# Reading a nanobody interface on a ribonuclease P protein

The surface this nanobody covers is a patchwork of strands, loops and helix ends, with aromatic side chains lying among polar groups and exposed backbone. It belongs to the protein component of ribonuclease P from Chloroflexota, and the sequence may represent just one domain.

Target sequence: MSPIRIKKENRLRKTKEFSLVYSKGDSWVNELLVLKAMPNGIQGVTRFGFSVGKRAGNAVVRNTIKRRTREAVRHIPIVDGWDLVFIAKSRANKAKYNQLLSSVHNLLEKASLLNTGTTSQE

Starting nanobody: QVQLVESGGGLVQVGGSLRLSCVVSGSITDSYNMGWYRQAPGKRREMVADITNSGKAYYAGSVKGRFTISRDNAKKTSYLQMNNVKPEDTGVYYCRLIYRRAYWGQGTQVTVSS

Backbone model:
Amino acid sequence: MSPIRIKKENRLRKTKEFSLVYSKGDSWVNELLVLKAMPNGIQGVTRFGFSVGKRAGNAVVRNTIKRRTREAVRHIPIVDGWDLVFIAKSRANKAKYNQLLSSVHNLLEKASLLNTGTTSQE
Amino acid sequence: QVQLVESGGGLVQVGGSLRLSCVVSGSITDSYNMGWYRQAPGKRREMVADITNSGKAYYAGSVKGRFTISRDNAKKTSYLQMNNVKPEDTGVYYCRLIYRRAYWGQGTQVTVSS
Repeated sequence: MSPIRIKKENRLRKTKEFSLVYSKGDSWVNELLVLKAMPNGIQGVTRFGFSVGKRAGNAVVRNTIKRRTREAVRHIPIVDGWDLVFIAKSRANKAKYNQLLSSVHNLLEKASLLNTGTTSQE
Repeated sequence: QVQLVESGGGLVQVGGSLRLSCVVSGSITDSYNMGWYRQAPGKRREMVADITNSGKAYYAGSVKGRFTISRDNAKKTSYLQMNNVKPEDTGVYYCRLIYRRAYWGQGTQVTVSS
């Protein structure tokens, strides 16, 4: 599976957009991450936001966790039409990349947002 | 293997009500999300309502307060109750299932007449 480049149109950027997902979205949690997600009504577009709790470390540590989480998300196919916010918990600073990848996959599976493409419609 | 069967479409008078149903056939064992989308001629398909596995419902602004999405997990069925319909609600209504991937039904026509 080739990683998906997260383009400008696939990013949650405005405070209002994040706030809407936080207030209206469903949540899923595991040991490393929280996922908040809701439908956005924009056909063909899924948008991503990334956040890290302040207890995860200083700004350098938090930015590193955010970057690694974003990279993990790029490797997992996700259905279109959703706004997603991934929130890294403090334990994520100790996680190896493969643990982070599994954590992202687990949350998307729980949320029923994976797009594996393994089942033929025909 | 997984298929969606919509029913309940047809002709309805302005101000009237109609209930659409979508049944999932096949084996689905984990959580899934369902929704209703519609398309009028010359327009792109738009979201009408989505309902997540937890039962939380989301609506387009144009239908909020008039339409209600619900689900019956035992029957693997989603319903769209359309009340106080307007001419702009005319279109083909598609059921969408997200279960490991997105699945779409063939659509059911809703026509609102005066």

All structures and binding effects described here are inferred by computation, not observed in experiments. Residues are numbered sequentially along each chain, without an antibody numbering scheme. Each candidate carries substitutions in the binder and is compared with the running best, initially the starting nanobody.

## The binding loops and the target's backbone

What does Y58Q, in CDR2, do to binding?

Prediction: The modelled interface deteriorates sharply. Binder Y58 lies against target M38 and P39 and hydrogen-bonds to the backbone of target K24. With glutamine, no reliable pose emerges. Glutamine can form hydrogen bonds too, so the missing ingredient is probably the flat ring, a good partner for methionine and proline.

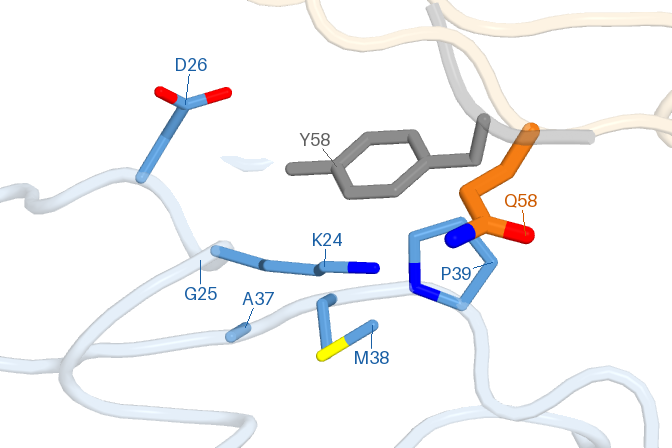
Y58Q near target K24, M38 and P39, with the old side chain in gray, the new one in orange and target residues in blue. The close-ups each come from a single predicted structure, whose polar contacts are dashed; a bond that most other predictions lack is treated as absent in the text.

How does Y58I/I98N, spanning CDR2 and CDR3, fare?

Prediction: This candidate is far less likely to bind, by the model, and its placement is uncertain. Isoleucine keeps position 58 hydrophobic but lacks the ring, while asparagine puts a polar group where binder I98 rested on target V79 and W82. Either could be responsible.

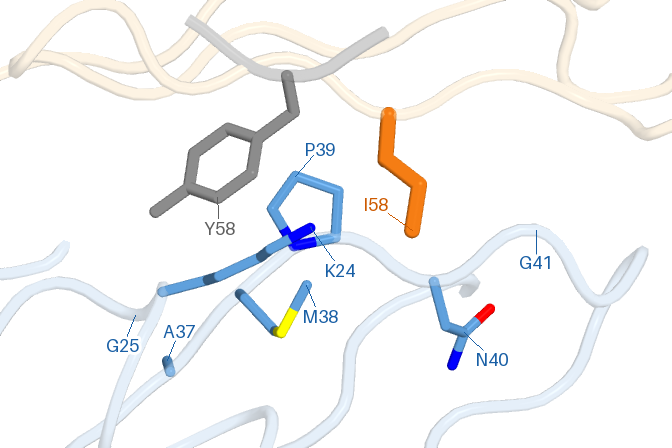
Y58I beside target K24, M38 and P39.

What follows from N33S in CDR1?

Prediction: Binding is predicted to be much weaker. Binder N33 touches target W82 and hydrogen-bonds to the backbone of target A111 and S112. Serine yields no dependable pose, perhaps because it is too short to bridge these partners.

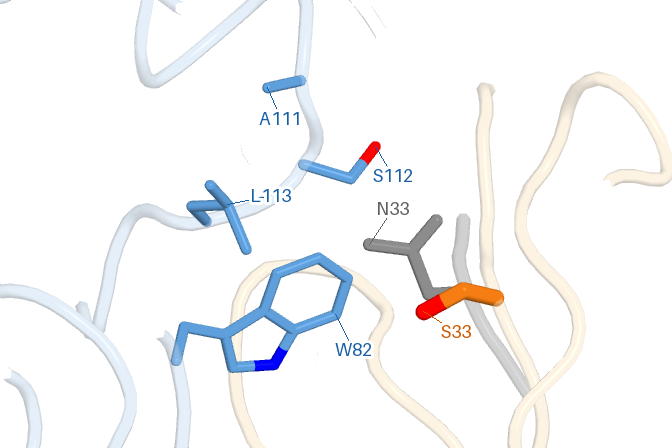
N33S with target W82, A111 and S112.

And S31H, in the same loop?

Prediction: The modelled interaction gets stronger. Binder S31 bonded to the backbone of target K110 and, through both side chain and backbone, to target S112. Histidine keeps only its backbone bond to S112, while binder N53 gains a bond to that same residue. This exchange does not clearly explain the gain. S31H joins the running best.

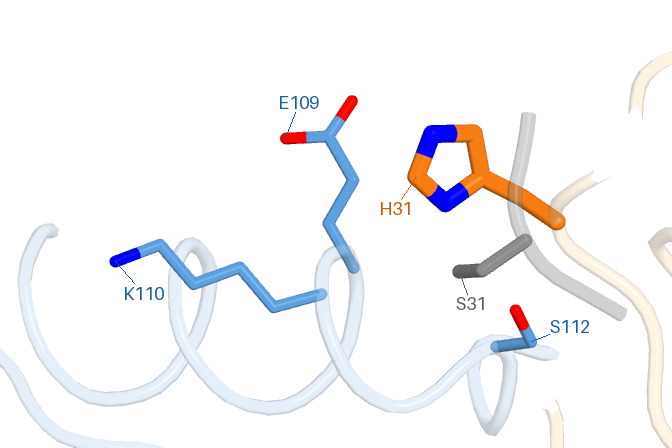
S31H near target E109, K110 and S112.

What happens with N53S/Y58D, both in CDR2?

Prediction: The pair is predicted to impair binding severely, leaving no trustworthy pose. Binder N53 was bonding to target S112 and the K110 backbone. Binder Y58, now bonded to the backbone of target D26 as well as K24, was covering target M38 and P39. Aspartate seems a poor fit for that nonpolar patch, though its effect is not isolated.

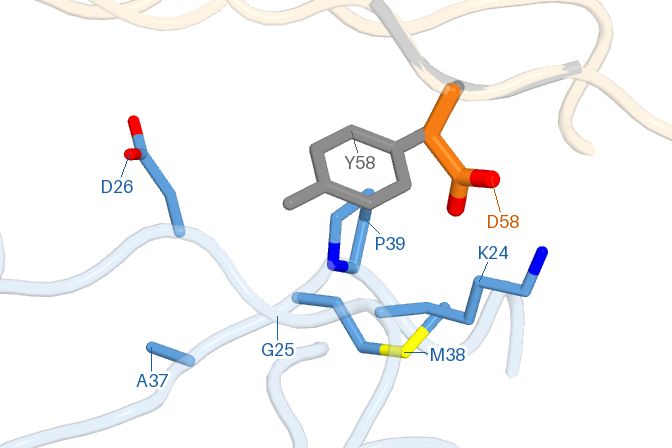
Y58D overlaid on the earlier pose, near target K24, D26, M38 and P39.

How does the interface respond to N33R?

Prediction: It deteriorates greatly in the model, which cannot settle on a pose. Arginine is long and charged, and may not fit where binder N33 sits between target W82 and the backbone of A111 and S112. Together with the serine result, this suggests a site tailored to asparagine's size and amide group.

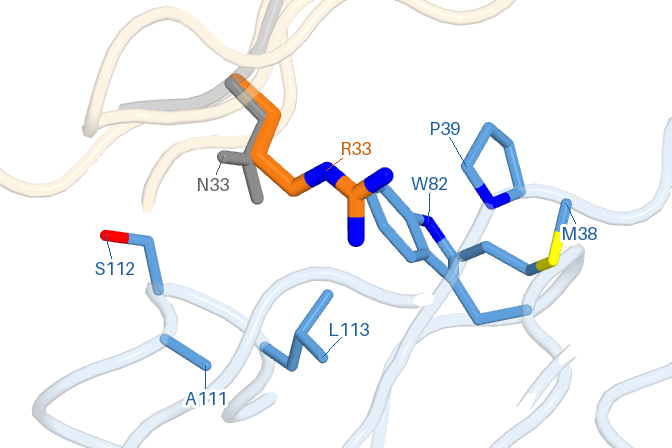
N33R overlaid on the earlier pose, among target W82, A111 and S112.

## CDR2 and its surroundings

What is the effect of D50Q/Y58R?

Prediction: The candidate is predicted to bind far more weakly. Binder Q50 touches target P39, as D50 did. Binder R58 lies on P39 and bonds to its backbone, but gives up the tyrosine's contacts with target K24, D26 and M38.

The pose also shifts. Binder K56 gains a salt bridge to target D26, while binder T52 loses its bond to D26 and binder N53 its bonds to target K110 and S112. The new contacts apparently cannot make up for the disrupted ones.

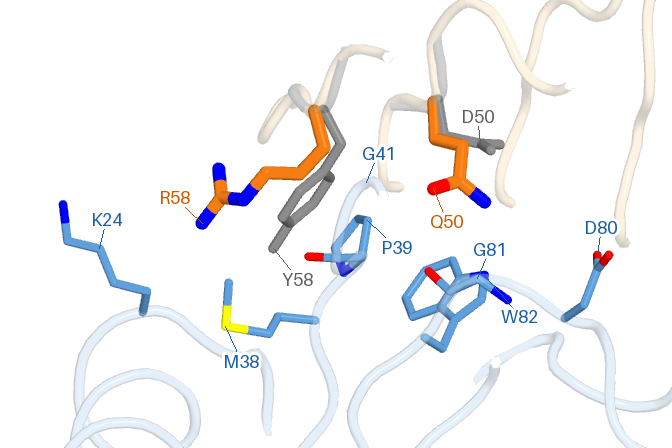
D50Q/Y58R near target M38, P39 and W82, with the old binder overlaid on the new pose.

What does N53W bring?

Prediction: The modelled interaction gets weaker. Tryptophan settles against target W28 and retains a bond to the target K110 backbone, but the asparagine's bond to target S112 goes. The large ring may be awkward to accommodate, even with an aromatic partner nearby.

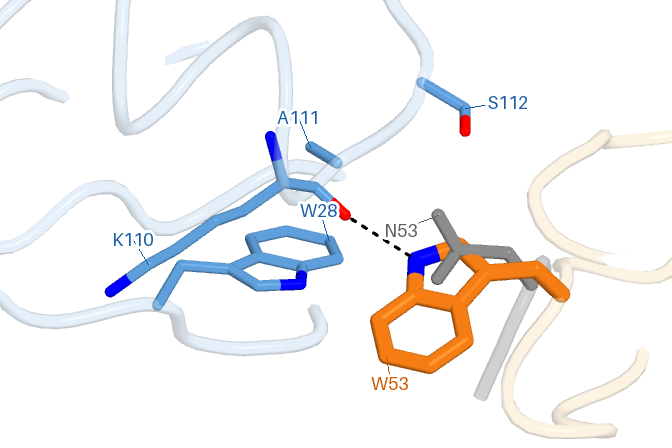
N53W with target W28, K110 and S112.

How about S54D?

Prediction: Binding becomes much less likely, by the model, and no convincing pose is found. Binder S54 hydrogen-bonds to target D26. Aspartate replaces that donor with a negative charge facing another negative charge, so repulsion is the likely cause.

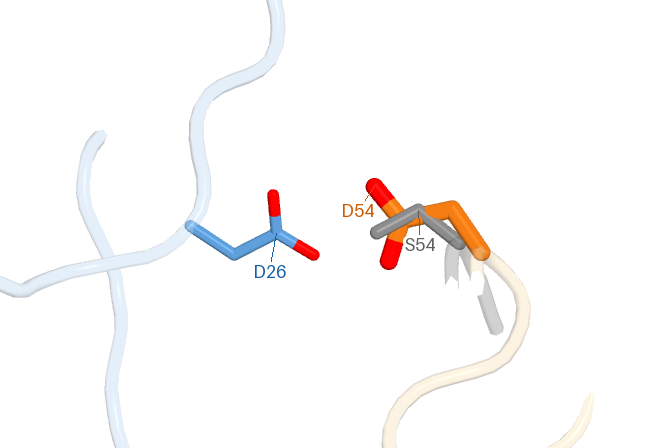
S54D overlaid on the earlier pose, beside target D26.

Where does H31R/T52R, across CDR1 and CDR2, lead?

Prediction: The modelled interface deteriorates badly, with no clear docking position. Binder H31 made a backbone bond to target S112, and binder T52 bonded to target D26 while touching W82. Arginine could in principle pair with D26, but may be too bulky here. The two substitutions cannot be judged separately.

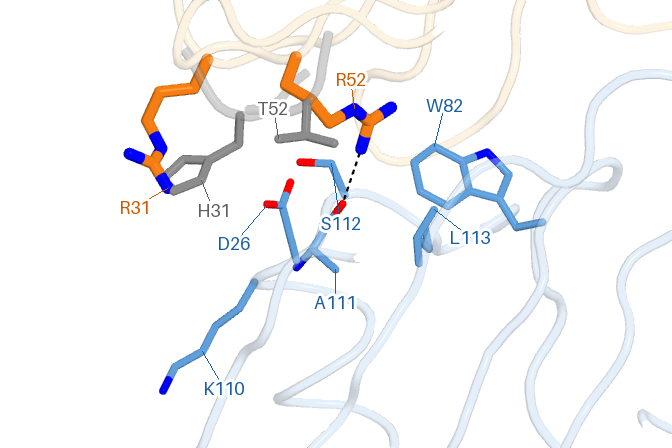
H31R/T52R near target D26, W82 and S112.

What about K56R/R96L, in CDR2 and CDR3?

Prediction: Much weaker binding is expected, and the pose is unresolved. Binder K56 lay against target D26 and bonded to the K24 backbone, whereas binder R96 only grazed target W82. The first substitution keeps a charge but changes its shape, and the second removes one. The contacts do not reveal which matters.

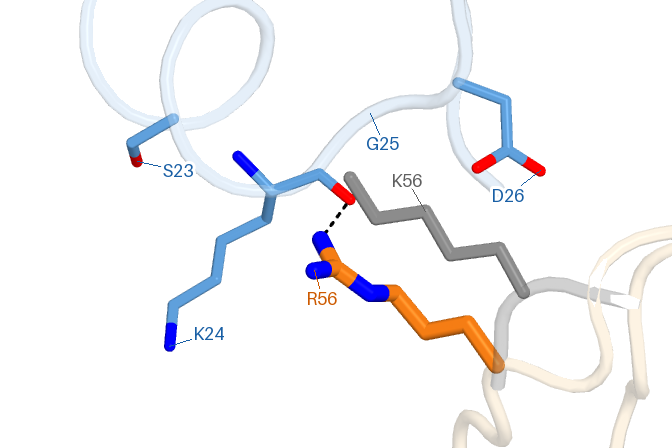
K56R beside target K24, G25 and D26.

How does D50R/Y58D compare with the running best?

Prediction: It is far less likely to bind, by the model, which offers no firm pose. Binder D50 and Y58 both rested on target P39. Reversing one charge and swapping the ring for another charge plausibly spoils the fit over this nonpolar residue.

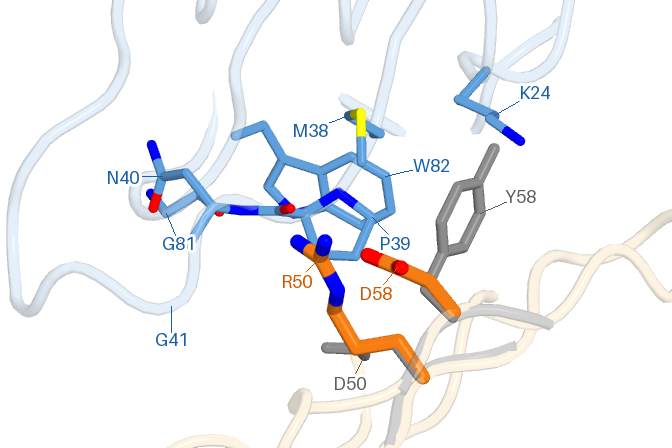
D50R/Y58D overlaid on the earlier pose, around target M38, P39 and W82.

What does Y58R do on its own?

Prediction: It is predicted to impair binding heavily, and the binder finds no reliable placement. Arginine has a flat tip and can donate hydrogen bonds, yet apparently cannot stand in for a ring over target M38 and P39. This substitution could by itself account for the D50Q/Y58R result.

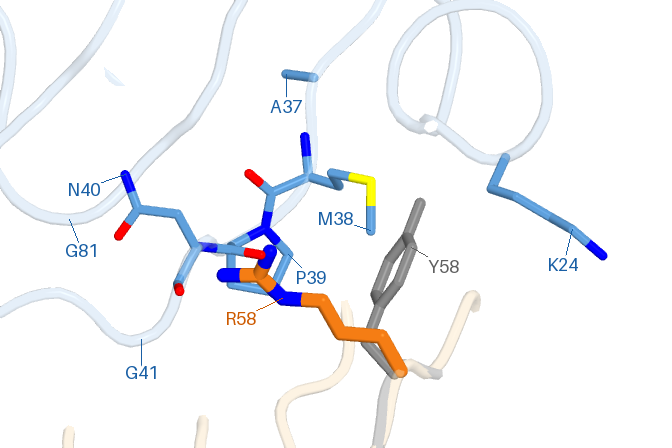
Y58R overlaid on the earlier pose, near target K24, M38 and P39.

## Around the target's tryptophans and neighbouring strands

What comes of T52L in CDR2?

Prediction: The candidate is predicted to bind more weakly. Leucine touches target D26, W28 and W82 but cannot replace threonine's hydrogen bond to D26. Binder R101 gains contact with target N115, while binder N33 leaves W82 and binder N53 loses its bonds to target K110 and S112. The larger side chain seems both to sacrifice a polar partner and to disturb its neighbours.

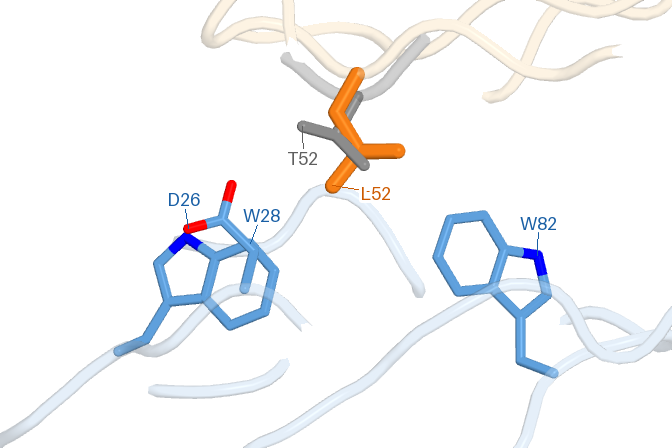
T52L among target D26, W28 and W82.

What happens next door with N53G?

Prediction: Modelled binding is essentially unchanged. Glycine makes no lasting target contact, so binder N53's bonds to target K110 and S112 appear dispensable. This suggests that N53W suffered more from bulk than from a lost bond. The running best keeps N53.

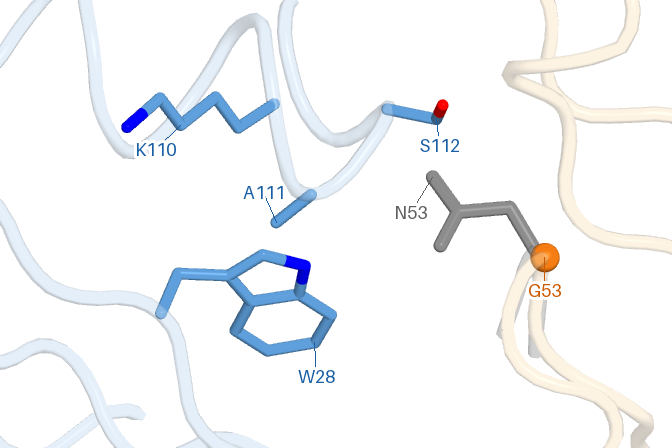
N53G near target W28, K110 and S112.

How does S54T fare?

Prediction: The modelled interface improves. Threonine keeps serine's hydrogen bond to target D26 and adds close contact with target D26 and W28, while binder N53 gains a bond to W28. The extra methyl group probably fills a little space without disturbing the hydroxyl. S54T is carried forward alongside S31H.

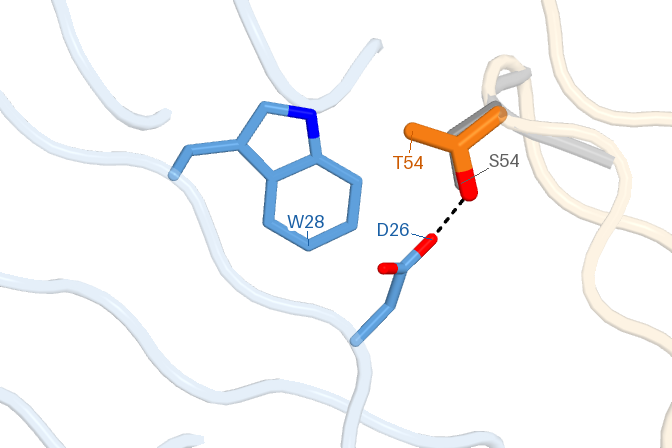
S54T beside target D26 and W28.

What does the binder substitution S27F do in CDR1?

Prediction: Binding stays about level in the model. Neither serine nor phenylalanine holds a contact with the target, so the ring presumably has nothing to rest on. Binder R101 picks up contact with target G117, with no evident benefit, and the substitution is not kept.

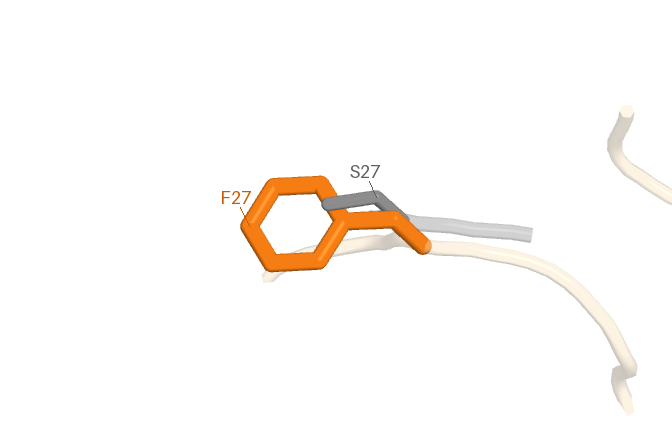
S27F, with no target residue close enough to be drawn.

What is the result of H31N/Y58F, in CDR1 and CDR2?

Prediction: The candidate is predicted to bind more tightly. Binder N31 keeps the backbone bond to target S112 and adds a bond to the target E109 backbone. Binder F58 loses the tyrosine's hydrogen bonds but still covers target M38 and P39, and now G25 too. Binder K56 gains a bond to the G25 backbone, and the backbone of binder I98 bonds to S112, which binder Y32 and N53 release.

Neither substitution can take sole credit, but the ring at 58 appears to matter more than its hydroxyl. Both enter the running best.

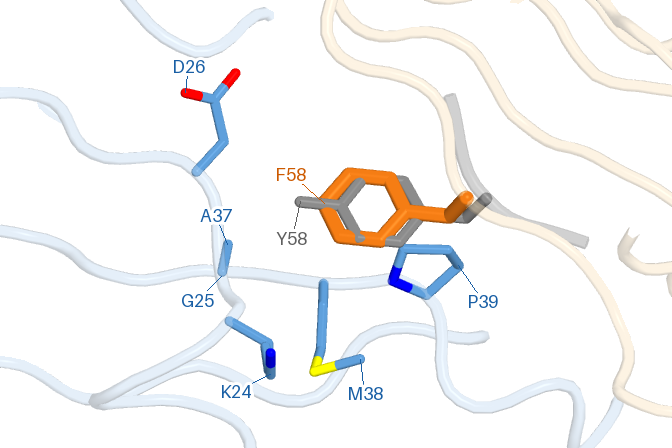
Y58F near target G25, M38 and P39.

And D50I/T54K, both in CDR2?

Prediction: The modelled interaction holds roughly steady. Binder I50 touches target P39 and W82, as D50 does in the running best. Binder K54 still lies against target D26 and W28 but trades the hydrogen bond to D26 for one to the backbone of target S27.

Elsewhere, binder T52 exchanges packing on W82 for D26, binder N53 leans on W28, binder R96 bonds to the target D80 backbone, and framework residue M47 leaves P39. Gains and losses may cancel, and the pair is not adopted.

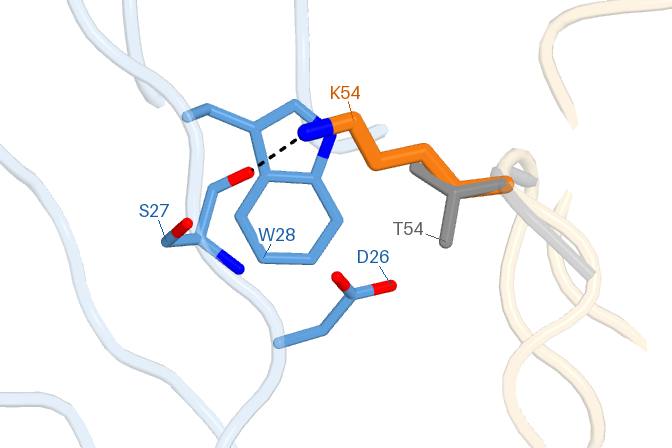
T54K with target D26, S27 and W28.

## What this surface asks of a binder

The overall best design carries S31N/S54T/Y58F relative to the start. It is predicted to bind far more tightly than the starting nanobody, and its modelled interface is confident.

Best design: QVQLVESGGGLVQVGGSLRLSCVVSGSITDNYNMGWYRQAPGKRREMVADITNTGKAFYAGSVKGRFTISRDNAKKTSYLQMNNVKPEDTGVYYCRLIYRRAYWGQGTQVTVSS

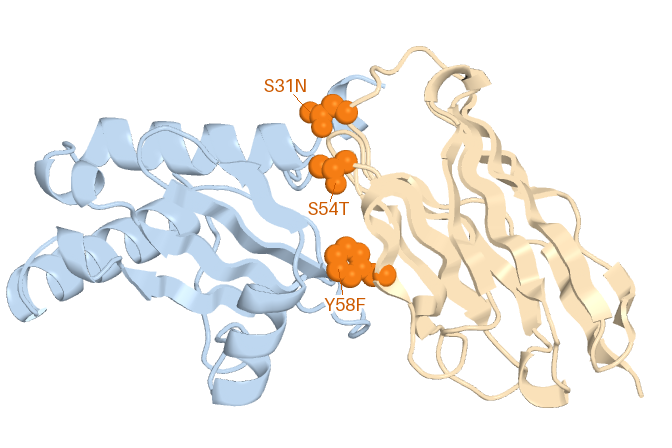
The whole final complex, with the target in pale blue, the binder in pale orange and side chains that differ from the start as orange spheres.

The predictions favor an aromatic ring at binder position 58, over target M38 and P39, and asparagine at binder position 33, facing the backbone of target A111 and S112. Around target D26, W28 and W82, they favor threonine at binder positions 52 and 54, where a compact side chain offers both a hydroxyl and a little nonpolar surface. At binder position 31, histidine does better than serine, and asparagine does well in combination with F58.

Binder K56 against the backbone of target K24 and G25, I98 on target V79 and W82, and R100's backbone pairing with target T116 complete the main contacts, though none is tested alone. Binder position 53 tolerates glycine, and positions 50 and 54 tolerate isoleucine and lysine together.

The predictions argue against non-aromatic side chains at binder position 58, a shorter or longer replacement at 33, a negative charge at 54, and added bulk at 52 or 53. Overall, they favor modest changes that keep the ring in place and give target D26 a compatible partner.